# Editing an antibody Fv against a Myxococcales carrier domain

The target was a carrier domain-containing protein from a Myxococcales bacterium.

Target sequence: MNELDKVALEALAARVAREPSALVPEQRLEEDLRLGSKGLFLLALEVGDALGRVMTFDALATIRTVGDFMALVRSAPTDDEAFQGEPVPSLVPSFVAASSG

Starting Fv, numbered sequentially along each chain: VH: EVKLLESGPGLVQPSQTLSLTCTVSGFSLTNSAISWVRQPPGKGLEWIAAIWQDGTTEYNSALKSRLSINRDTSKSQVFLKMNSLQTEDTAIYFCTRDKLNSPLFYWGPGTMVTVSS VL: DIQMTQSPPSLSASLGDKVTITCQASQDVDDALAWYQQKPGKAPRQLIRYAELRSLGTPSRFSGSGSGRDFSFSISNVASEDIASYYCLQYNNGFTFGAGTKLEIK

In silico complex, binder last:
Amino acid sequence: MNELDKVALEALAARVAREPSALVPEQRLEEDLRLGSKGLFLLALEVGDALGRVMTFDALATIRTVGDFMALVRSAPTDDEAFQGEPVPSLVPSFVAASSG
Amino acid sequence: EVKLLESGPGLVQPSQTLSLTCTVSGFSLTNSAISWVRQPPGKGLEWIAAIWQDGTTEYNSALKSRLSINRDTSKSQVFLKMNSLQTEDTAIYFCTRDKLNSPLFYWGPGTMVTVSS
Amino acid sequence: DIQMTQSPPSLSASLGDKVTITCQASQDVDDALAWYQQKPGKAPRQLIRYAELRSLGTPSRFSGSGSGRDFSFSISNVASEDIASYYCLQYNNGFTFGAGTKLEIK
């Protein structure tokens, strides 16, 4: 398991109170692991900090499973790529308003 | 590597205008908000002004009448002006930048401004 | 304008203690609350954002909780390197710091 996968999987496992070995790609984040959209966003911030990568709210809204999250982490741009180009239009969502759950 | 560096006059007299510059590197000012935060000796942090990615500005309401914030994006510089200085404006002045989804994450080392006759 | 009331203004603790600092907002700031540590002569360092999310490099003995108007920050197993001032920041609408809490170690 590569470094990206290890960091992301361990962080996910800790947040959902599972062992990393108990997580499989087809598990659904909300339905099976009780990780809602706000919890997923906070997880993505934590993982993004650790890996120097940026995951947007719009991208996170498209994922459903552990496998989807892992794939998003692998494909997310680095901080350098995100800050040196034009911002992705969804990079500054009003997540404070979206966190009303 | 993100860096911020404040520069200013050090010592100024009451009633004068303070001019501070924050020089940044490692990012574009059009992609990040820059704030100014000050701290009087032995006292707490006070946010005083911001300039946002789109160039809009925001000010601490108690200081707004004396402040202006501007930038030159081509020189990677943000400028703060404060009119009608008083001795109570003596403080370390920091410039600081948000990280994506993280407020006031990167800080300069600060510059001391002493307002004294 | 949003006011932040931080208490206590100072704390004295022994090594290994648990200490708690609180911040109360004058209006609902949702989860938009951060905590900063400032050691003497240094710029502040963010420890926590979104009320509970530790920033990279923040030791696990630092924790935060709360939402809306009432927030807490705790240091478990206080160590000598924790001598600092601590500030909350609301960032829901503009930016407002709490007045700070100075932590001393006996």
């Amino acid at each position: 398991m590569n470094e990206l996968d290890k960091v992301a999987l361990e962080a996910l496992a800790a947040r959902v109170a599972r062992e990393p070995s108990a997580l499989v790609p087809e598990q659904r984040l909300e339905e099976d692991l009780r990780l809602g959209s706000k919890g997923l966003f906070l997880l993505a911030l934590e993982v993004g900090d650790a890996l120097g990568r940026v995951m947007t709210f719009d991208a996170l809204a498209t994922i459903r499973t552990v496998g989807d999250f892992m794939a998003l982490v692998r494909s997310a741009p680095t901080d350098d790529e995100a800050f040196q180009g034009e911002p992705v239009p969804s990079l500054v969502p009003s997540f404070v308003a979206a966190s009303s759950g | 590597e993100v860096k911020l560096l404040e520069s200013g006059p050090g010592l100024v007299q009451p009633s004068q205008t303070l001019s501070l510059t924050c020089t940044v590197s490692g990012f574009s000012l059009t992609n990040s908000a820059i704030s100014w935060v000050r701290q009087p000796p032995g006292k707490g942090l006070e946010w005083i002004a911001a300039i946002w990615q789109d160039g809009t500005t925001e000010y601490n309401s108690a200081l707004k009448s004396r402040l202006s914030i501007n930038r030159d994006t081509s020189k990677s510089q943000v400028f703060l002006k404060m009119n009608s200085l008083q001795t109570e404006d003596t403080a370390i002045y920091f410039c600081t930048r948000d990280k994506l989804n993280s407020p006031l994450f990167y800080w300069g080392p600060g510059t001391m401004v002493t307002v004294s006759s | 304008d949003i006011q932040m009331t931080q208490s206590p203004p100072s704390l004295s603790a022994s090594l290994g203690d648990k200490v708690t600092i609180t911040c109360q907002a004058s209006q609902d700031v949702d989860d938009a609350l951060a905590w900063y540590q400032q050691k003497p002569g240094k710029a502040p360092r963010q420890l926590i954002r979104y009320a509970e999310l530790r920033s990279l490099g923040t030791p696990s003995r630092f924790s935060g909780s709360g939402s809306g108007r009432d927030f807490s920050f705790s240091i478990s197993n206080v160590a000598s390197e924790d001598i600092a001032s601590y500030y909350c920041l609301q960032y829901n609408n503009g930016f407002t710091f709490g007045a700070g809490t100075k932590l001393e170690i006996k």

All structures were predicted, and every binding outcome was computed from their interfaces rather than measured.

## Trial 1: VL Asn92

Changing VL asparagine 92 to tyrosine, in CDR-L3, left the ranking about the same. Asparagine had no consistent target contact. The pose shifted, and tyrosine only grazed target Phe95, Val96 and Ala97, probably too lightly to matter. The starting design remained the baseline.

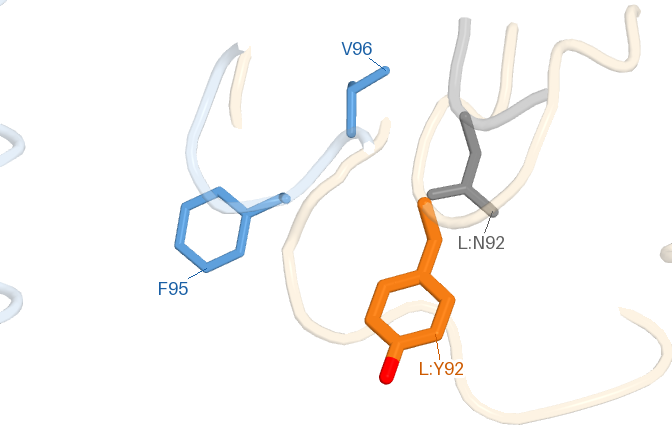
VL asparagine 92 to tyrosine near target Phe95 and Val96, with the old side chain gray, the new one orange and target residues blue. Each close-up shows one of several predicted models, with close polar atoms joined by dashes; the text goes by what most predictions agree on, which may be fewer bonds.

## Trial 2: VH Ser28

VH serine 28 to proline, in CDR-H1, was predicted to be harmless but no help. Proline packed against target Phe83, which serine had only brushed. However, the pose moved and VH Asn31 lost its hydrogen bond to the Phe83 backbone, so gain and loss may have cancelled. The baseline stood.

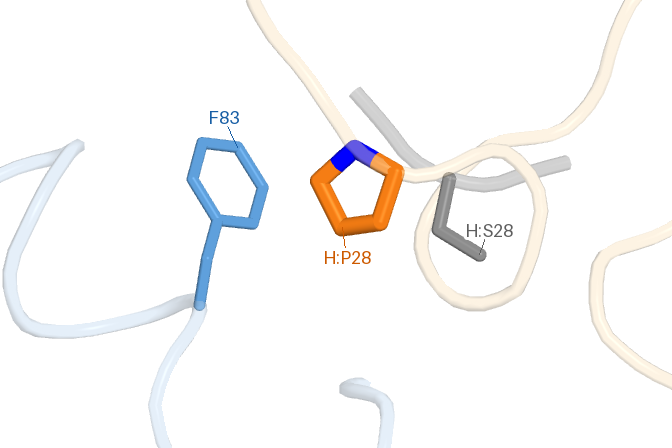
VH serine 28 to proline beside target Phe83.

## Trial 3: VL Asp30, Ala32 and Leu56

VL aspartate 30 to leucine and alanine 32 to valine, in CDR-L1, were combined with VL leucine 56 to tyrosine, in CDR-L2. The set was predicted to bind worse and was dropped.

In the baseline, VL Asp30 hydrogen-bonded to target Ser99, VL Ala32 had no regular contact, and VL Leu56 skimmed target Asp49. Leucine's side chain could not supply that hydrogen bond, but the variant had no reliable pose and no single edit could be blamed.

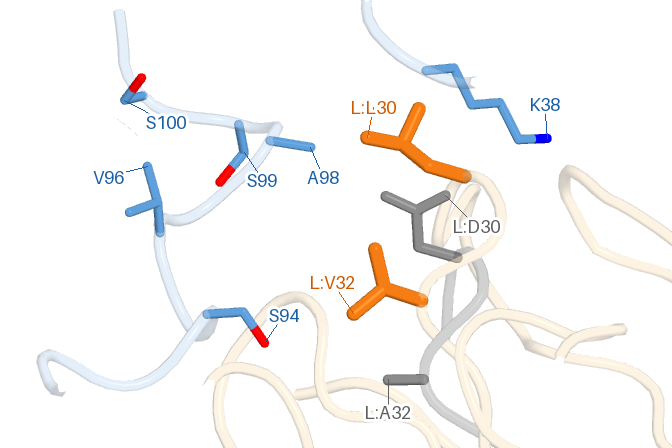
VL aspartate 30 to leucine and alanine 32 to valine, with target Lys38, Val96 and Ser99.

## Trial 4: VL Arg49

The framework edit VL arginine 49 to histidine ranked lower and was discarded. Arginine had formed a salt bridge with target Asp49 and a hydrogen bond to the backbone of target Leu45. Histidine is shorter and mostly uncharged at neutral pH, so it probably could not replace them, although its placement was uncertain.

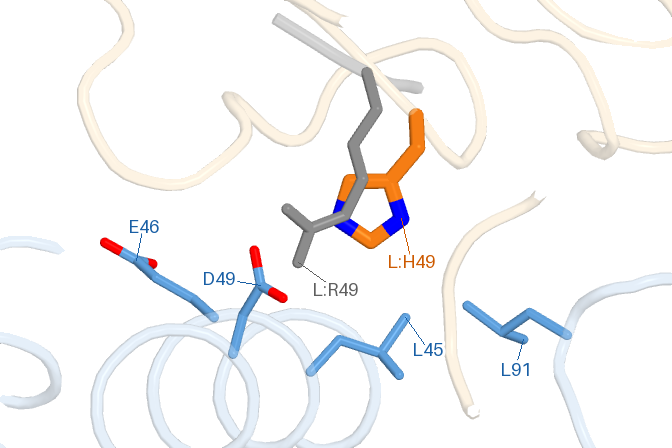
VL arginine 49 to histidine, with target Leu45, Glu46 and Asp49.

## Trial 5: VL Leu56

VL leucine 56 to arginine underperformed in silico, so leucine stayed. It had lain just within reach of target Asp49, where a positive charge might have paired with the acid. No dependable pose emerged, and the contacts did not explain the decline.

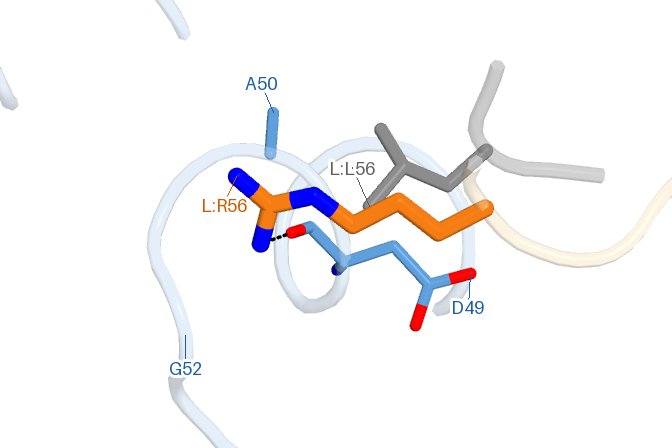
VL leucine 56 to arginine near target Asp49, Ala50 and Gly52.

## Trial 6: VH Asn101

With VH asparagine 101 to tyrosine, in CDR-H3, the Fv was predicted to bind better. Asparagine had rested against Phe41 and Leu45 on a target helix. In a shifted pose, tyrosine kept those contacts, reached target Thr56 and hydrogen-bonded to the backbone of target Phe57.

An aromatic ring likely suited this hydrophobic patch, while the hydroxyl offered a polar partner for the backbone beyond it. This variant became the baseline.

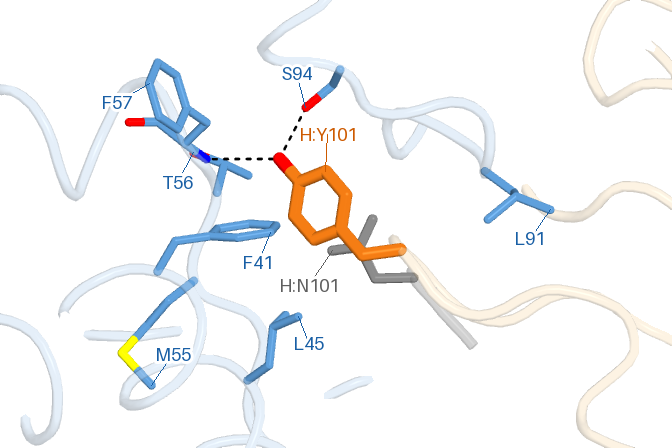
VH asparagine 101 to tyrosine among target Phe41, Leu45, Thr56 and Phe57.

## Trial 7: VH Tyr101

VH tyrosine 101 to lysine was expected to hurt badly and was rejected. The edit removed the ring lying against target Phe41, Leu45 and Thr56, along with the bond to Phe57. The complex could not be placed with confidence, but a flexible, charged side chain was plausibly a poor match for that nonpolar surface.

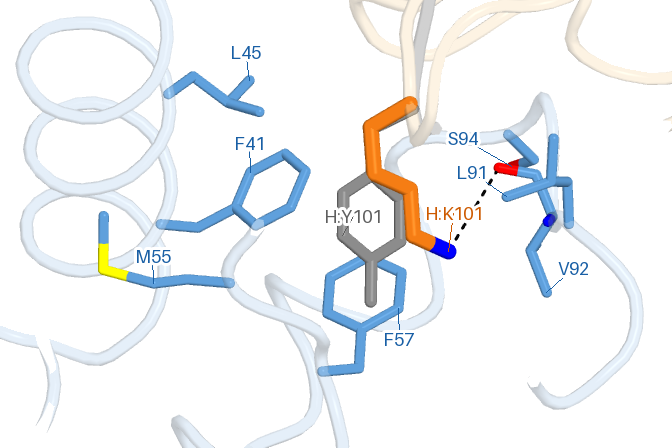
VH tyrosine 101 to lysine, with target Phe41, Leu45 and Phe57.

## Trial 8: VH Gln53

Shortening VH glutamine 53 to asparagine, in CDR-H2, made little difference to the ranking. A glancing contact with target Val88 gave way to packing on Pro89. Elsewhere, VH Trp52 picked up target Leu91 and VL Tyr91 picked up target Val92. These additions brought no clear predicted benefit, and glutamine was retained.

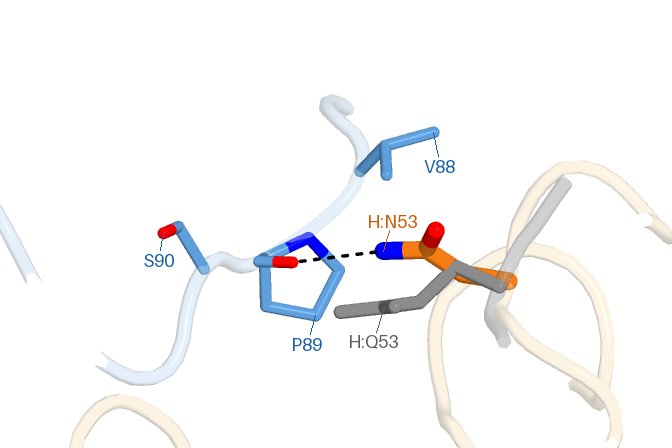
VH glutamine 53 to asparagine beside target Val88, Pro89 and Ser90.

## Trial 9: VH Leu100

VH leucine 100 to isoleucine, in CDR-H3, outperformed the baseline in silico. Leucine had been touching the target loop residues Val54 and Pro89. Isoleucine held both and added Phe83, while VL Tyr91 gained target Val92. The two isomers are similarly hydrophobic, so branching nearer the backbone probably gave a better fit. The edit joined VH Tyr101 in the baseline.

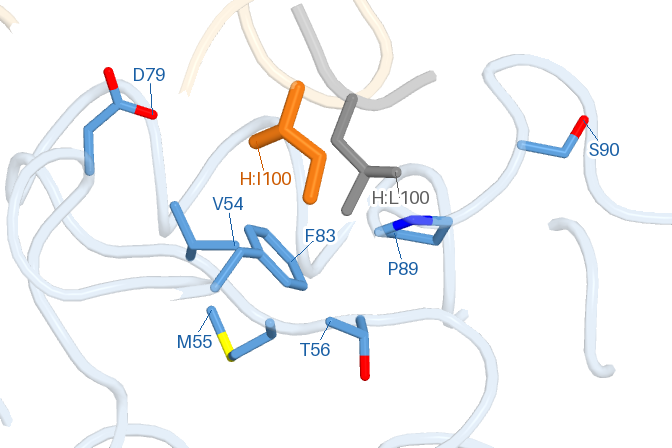
VH leucine 100 to isoleucine among target Val54, Phe83 and Pro89.

## Trial 10: VH Pro103

VH proline 103 to threonine, also in CDR-H3, ranked far lower and was not kept. Proline had packed against target Leu91, whereas threonine made no lasting contact.

The pose shifted, VL Tyr50 lost its hydrogen bond to the target Leu91 backbone, VL Tyr91 left that same residue, and VL Arg49 stopped packing on target Leu45. New contacts from VH Asn31 to target Phe83 and VH Trp52 to target Leu91 did not compensate. Proline's rigid ring may have supported the loop's shape as well as supplying a nonpolar surface.

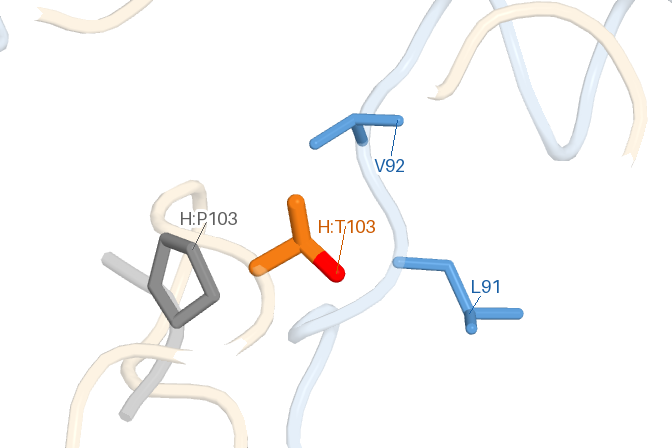
VH proline 103 to threonine beside target Leu91 and Val92.

## Trial 11: VH Tyr101 with VL Asp31 and Tyr91

Together, VH tyrosine 101 to isoleucine, VL aspartate 31 to glutamate (CDR-L1) and VL tyrosine 91 to lysine (CDR-L3) were predicted to bind much worse. None was carried forward.

In the baseline, VH Tyr101 bonded to target Phe57 and packed from the Phe41 patch across to Pro89, Leu91 and Pro93. VL Asp31 formed a salt bridge with target Lys38, and VL Tyr91 lay against target Leu91 and Val92. Glutamate preserved the charge, making the lost rings likelier causes, but the pose was unresolved and the effects could not be separated.

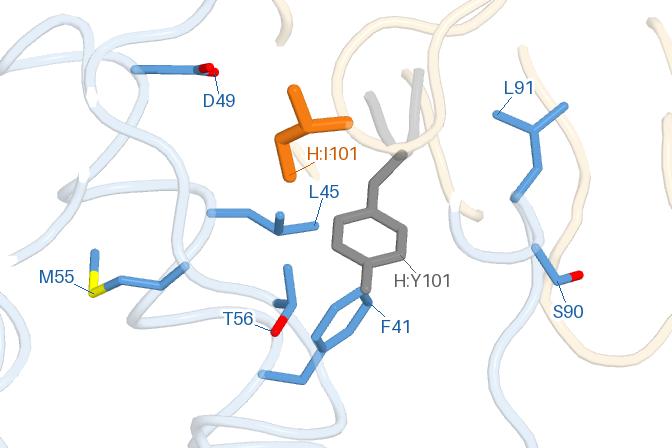
VH tyrosine 101 to isoleucine, laid onto the earlier design's pose, with target Phe41, Leu45, Thr56 and Leu91.

## Trial 12: VH Tyr101

On its own, VH tyrosine 101 to valine was predicted to be very harmful, and the baseline was unchanged. No trustworthy pose was obtained. Valine is nonpolar but short and lacks a hydroxyl, so it presumably could neither span from target Phe41 to Pro89 nor bond to Phe57. Hydrophobicity alone appeared insufficient.

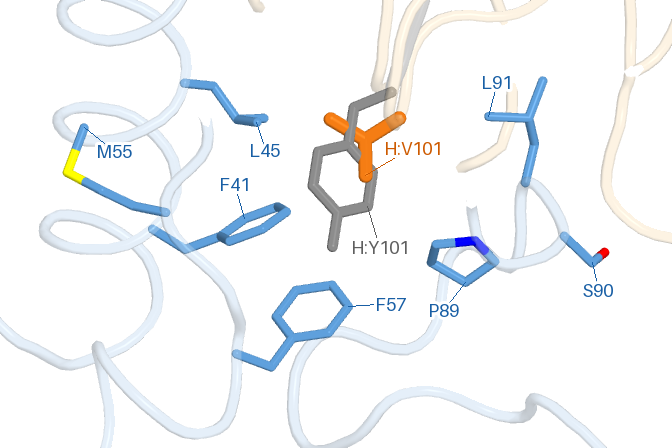
VH tyrosine 101 to valine, with target Phe41, Leu45, Phe57 and Pro89.

## Trial 13: VL Ala51, Asn93 and Phe95

VL alanine 51 to valine, in CDR-L2, came with VL asparagine 93 to serine and phenylalanine 95 to tyrosine, in CDR-L3. The combination ranked higher and became the baseline.

VL positions 51 and 93 had no persistent target contact before or after, and VL Tyr95 packed on target Leu91 as phenylalanine had. Meanwhile, VH Lys99 lost its salt bridge to target Asp49, VH Tyr101 left target Pro93, and VL Arg49 no longer packed on target Leu45. The contacts did not account for the gain, and no individual edit could be credited.

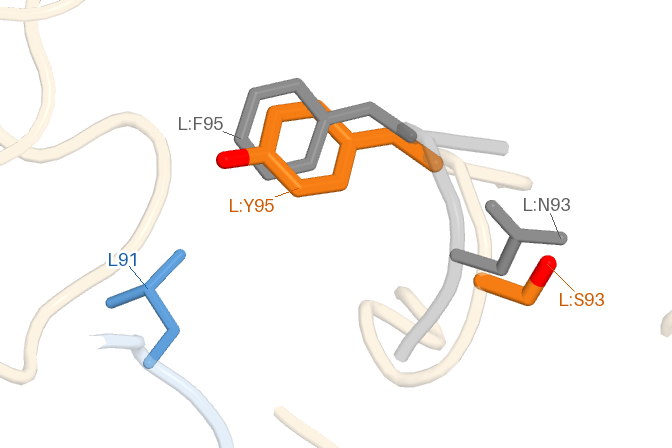
VL phenylalanine 95 to tyrosine and asparagine 93 to serine, with target Leu91.

## Trial 14: VH Tyr101

Predicted binding was far worse after VH tyrosine 101 to glycine, so tyrosine remained. Its packing and its bond to target Phe57 gave way to faint contact with target Leu45 and Pro93.

As the pose moved, VH Ile100 lost target Pro89, and VH Pro103 and VL Tyr50 lost their interactions with target Leu91. The VH Lys99 salt bridge to target Asp49 returned without rescuing the design. Tyrosine seemed to help hold its neighbours against the target.

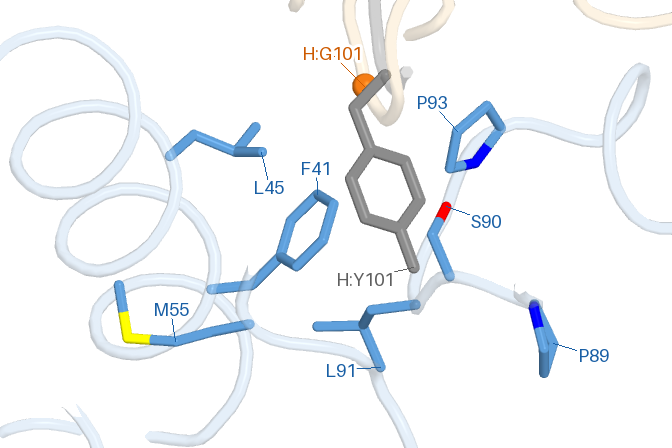
VH tyrosine 101 to glycine, with target Phe41, Leu45, Pro89 and Pro93.

## Trial 15: VL Arg49

VL arginine 49 to serine underperformed severely in silico and was set aside. Serine made no stable contact in place of the salt bridge to target Asp49, and VH Ile100 lost target Pro89.

VH Lys99 paired with target Asp49 instead, while VH Tyr101 gained target Pro93 and VL Tyr91 gained target Val92, but this was not enough. Taken with histidine, the result suggested that VL position 49 needed both reach and positive charge.

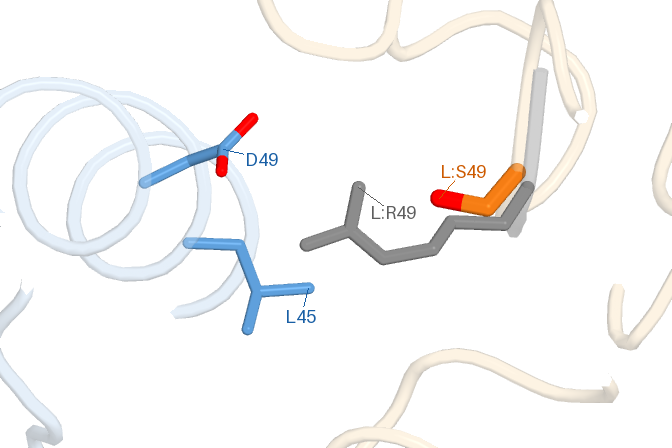
VL arginine 49 to serine beside target Leu45 and Asp49.

## Trial 16: VH Pro103

VH proline 103 to alanine was expected to hurt, and proline was kept. Alanine did not maintain the packing on target Leu91. VH Tyr101 also lost target Pro89, and VL Tyr50 and Leu53 lost target Leu42.

VH Trp52 reached target Leu91 and VH Lys99 formed a salt bridge with target Asp79, without making up the difference. As with threonine, the distant losses suggested that proline helped organise the interface.

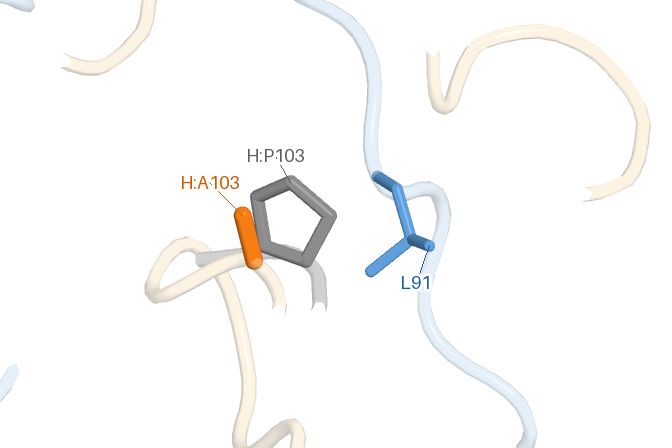
VH proline 103 to alanine beside target Leu91.

## The final design

The best design came from trial 13. It carried VH Ile100 and Tyr101 with VL Val51, Ser93 and Tyr95, ranked far higher than the start, and had a confidently predicted interface.

Final sequence: VH: EVKLLESGPGLVQPSQTLSLTCTVSGFSLTNSAISWVRQPPGKGLEWIAAIWQDGTTEYNSALKSRLSINRDTSKSQVFLKMNSLQTEDTAIYFCTRDKIYSPLFYWGPGTMVTVSS VL: DIQMTQSPPSLSASLGDKVTITCQASQDVDDALAWYQQKPGKAPRQLIRYVELRSLGTPSRFSGSGSGRDFSFSISNVASEDIASYYCLQYNSGYTFGAGTKLEIK

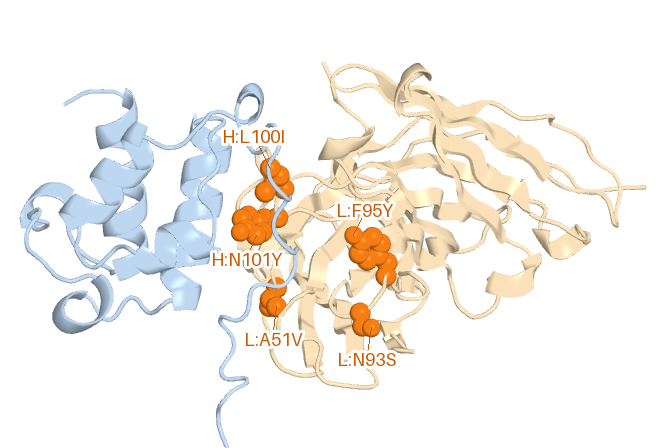
The whole final complex, with the target pale blue, the binder pale orange and side chains that differ from the start as orange spheres.

## What the predictions favored

The predictions favored a binder that covered both the target's helical face around Phe41, Leu42 and Leu45 and its loop around Pro89 and Leu91. CDR-H3 linked these surfaces. VH position 101 did best with tyrosine, a long aromatic side chain able to bond to the target Phe57 backbone. VH position 100 preferred isoleucine to leucine against target Val54, Phe83 and Pro89, and VH position 103 preferred proline against target Leu91.

In VL, the long, positive Arg49 was favored opposite target Asp49. VL Tyr50, Glu52 and Leu53 covered the helix, VL Tyr91 and Tyr95 flanked target Leu91, and VL Asp31 paired with target Lys38, although their individual contributions were not isolated.

The edits to avoid, by these predictions, were lysine or small nonpolar residues at VH 101, threonine or alanine at VH 103, histidine or serine at VL 49, and arginine at VL 56. Extra peripheral contacts offered little, and new salt bridges elsewhere did not make up for losing a central side chain.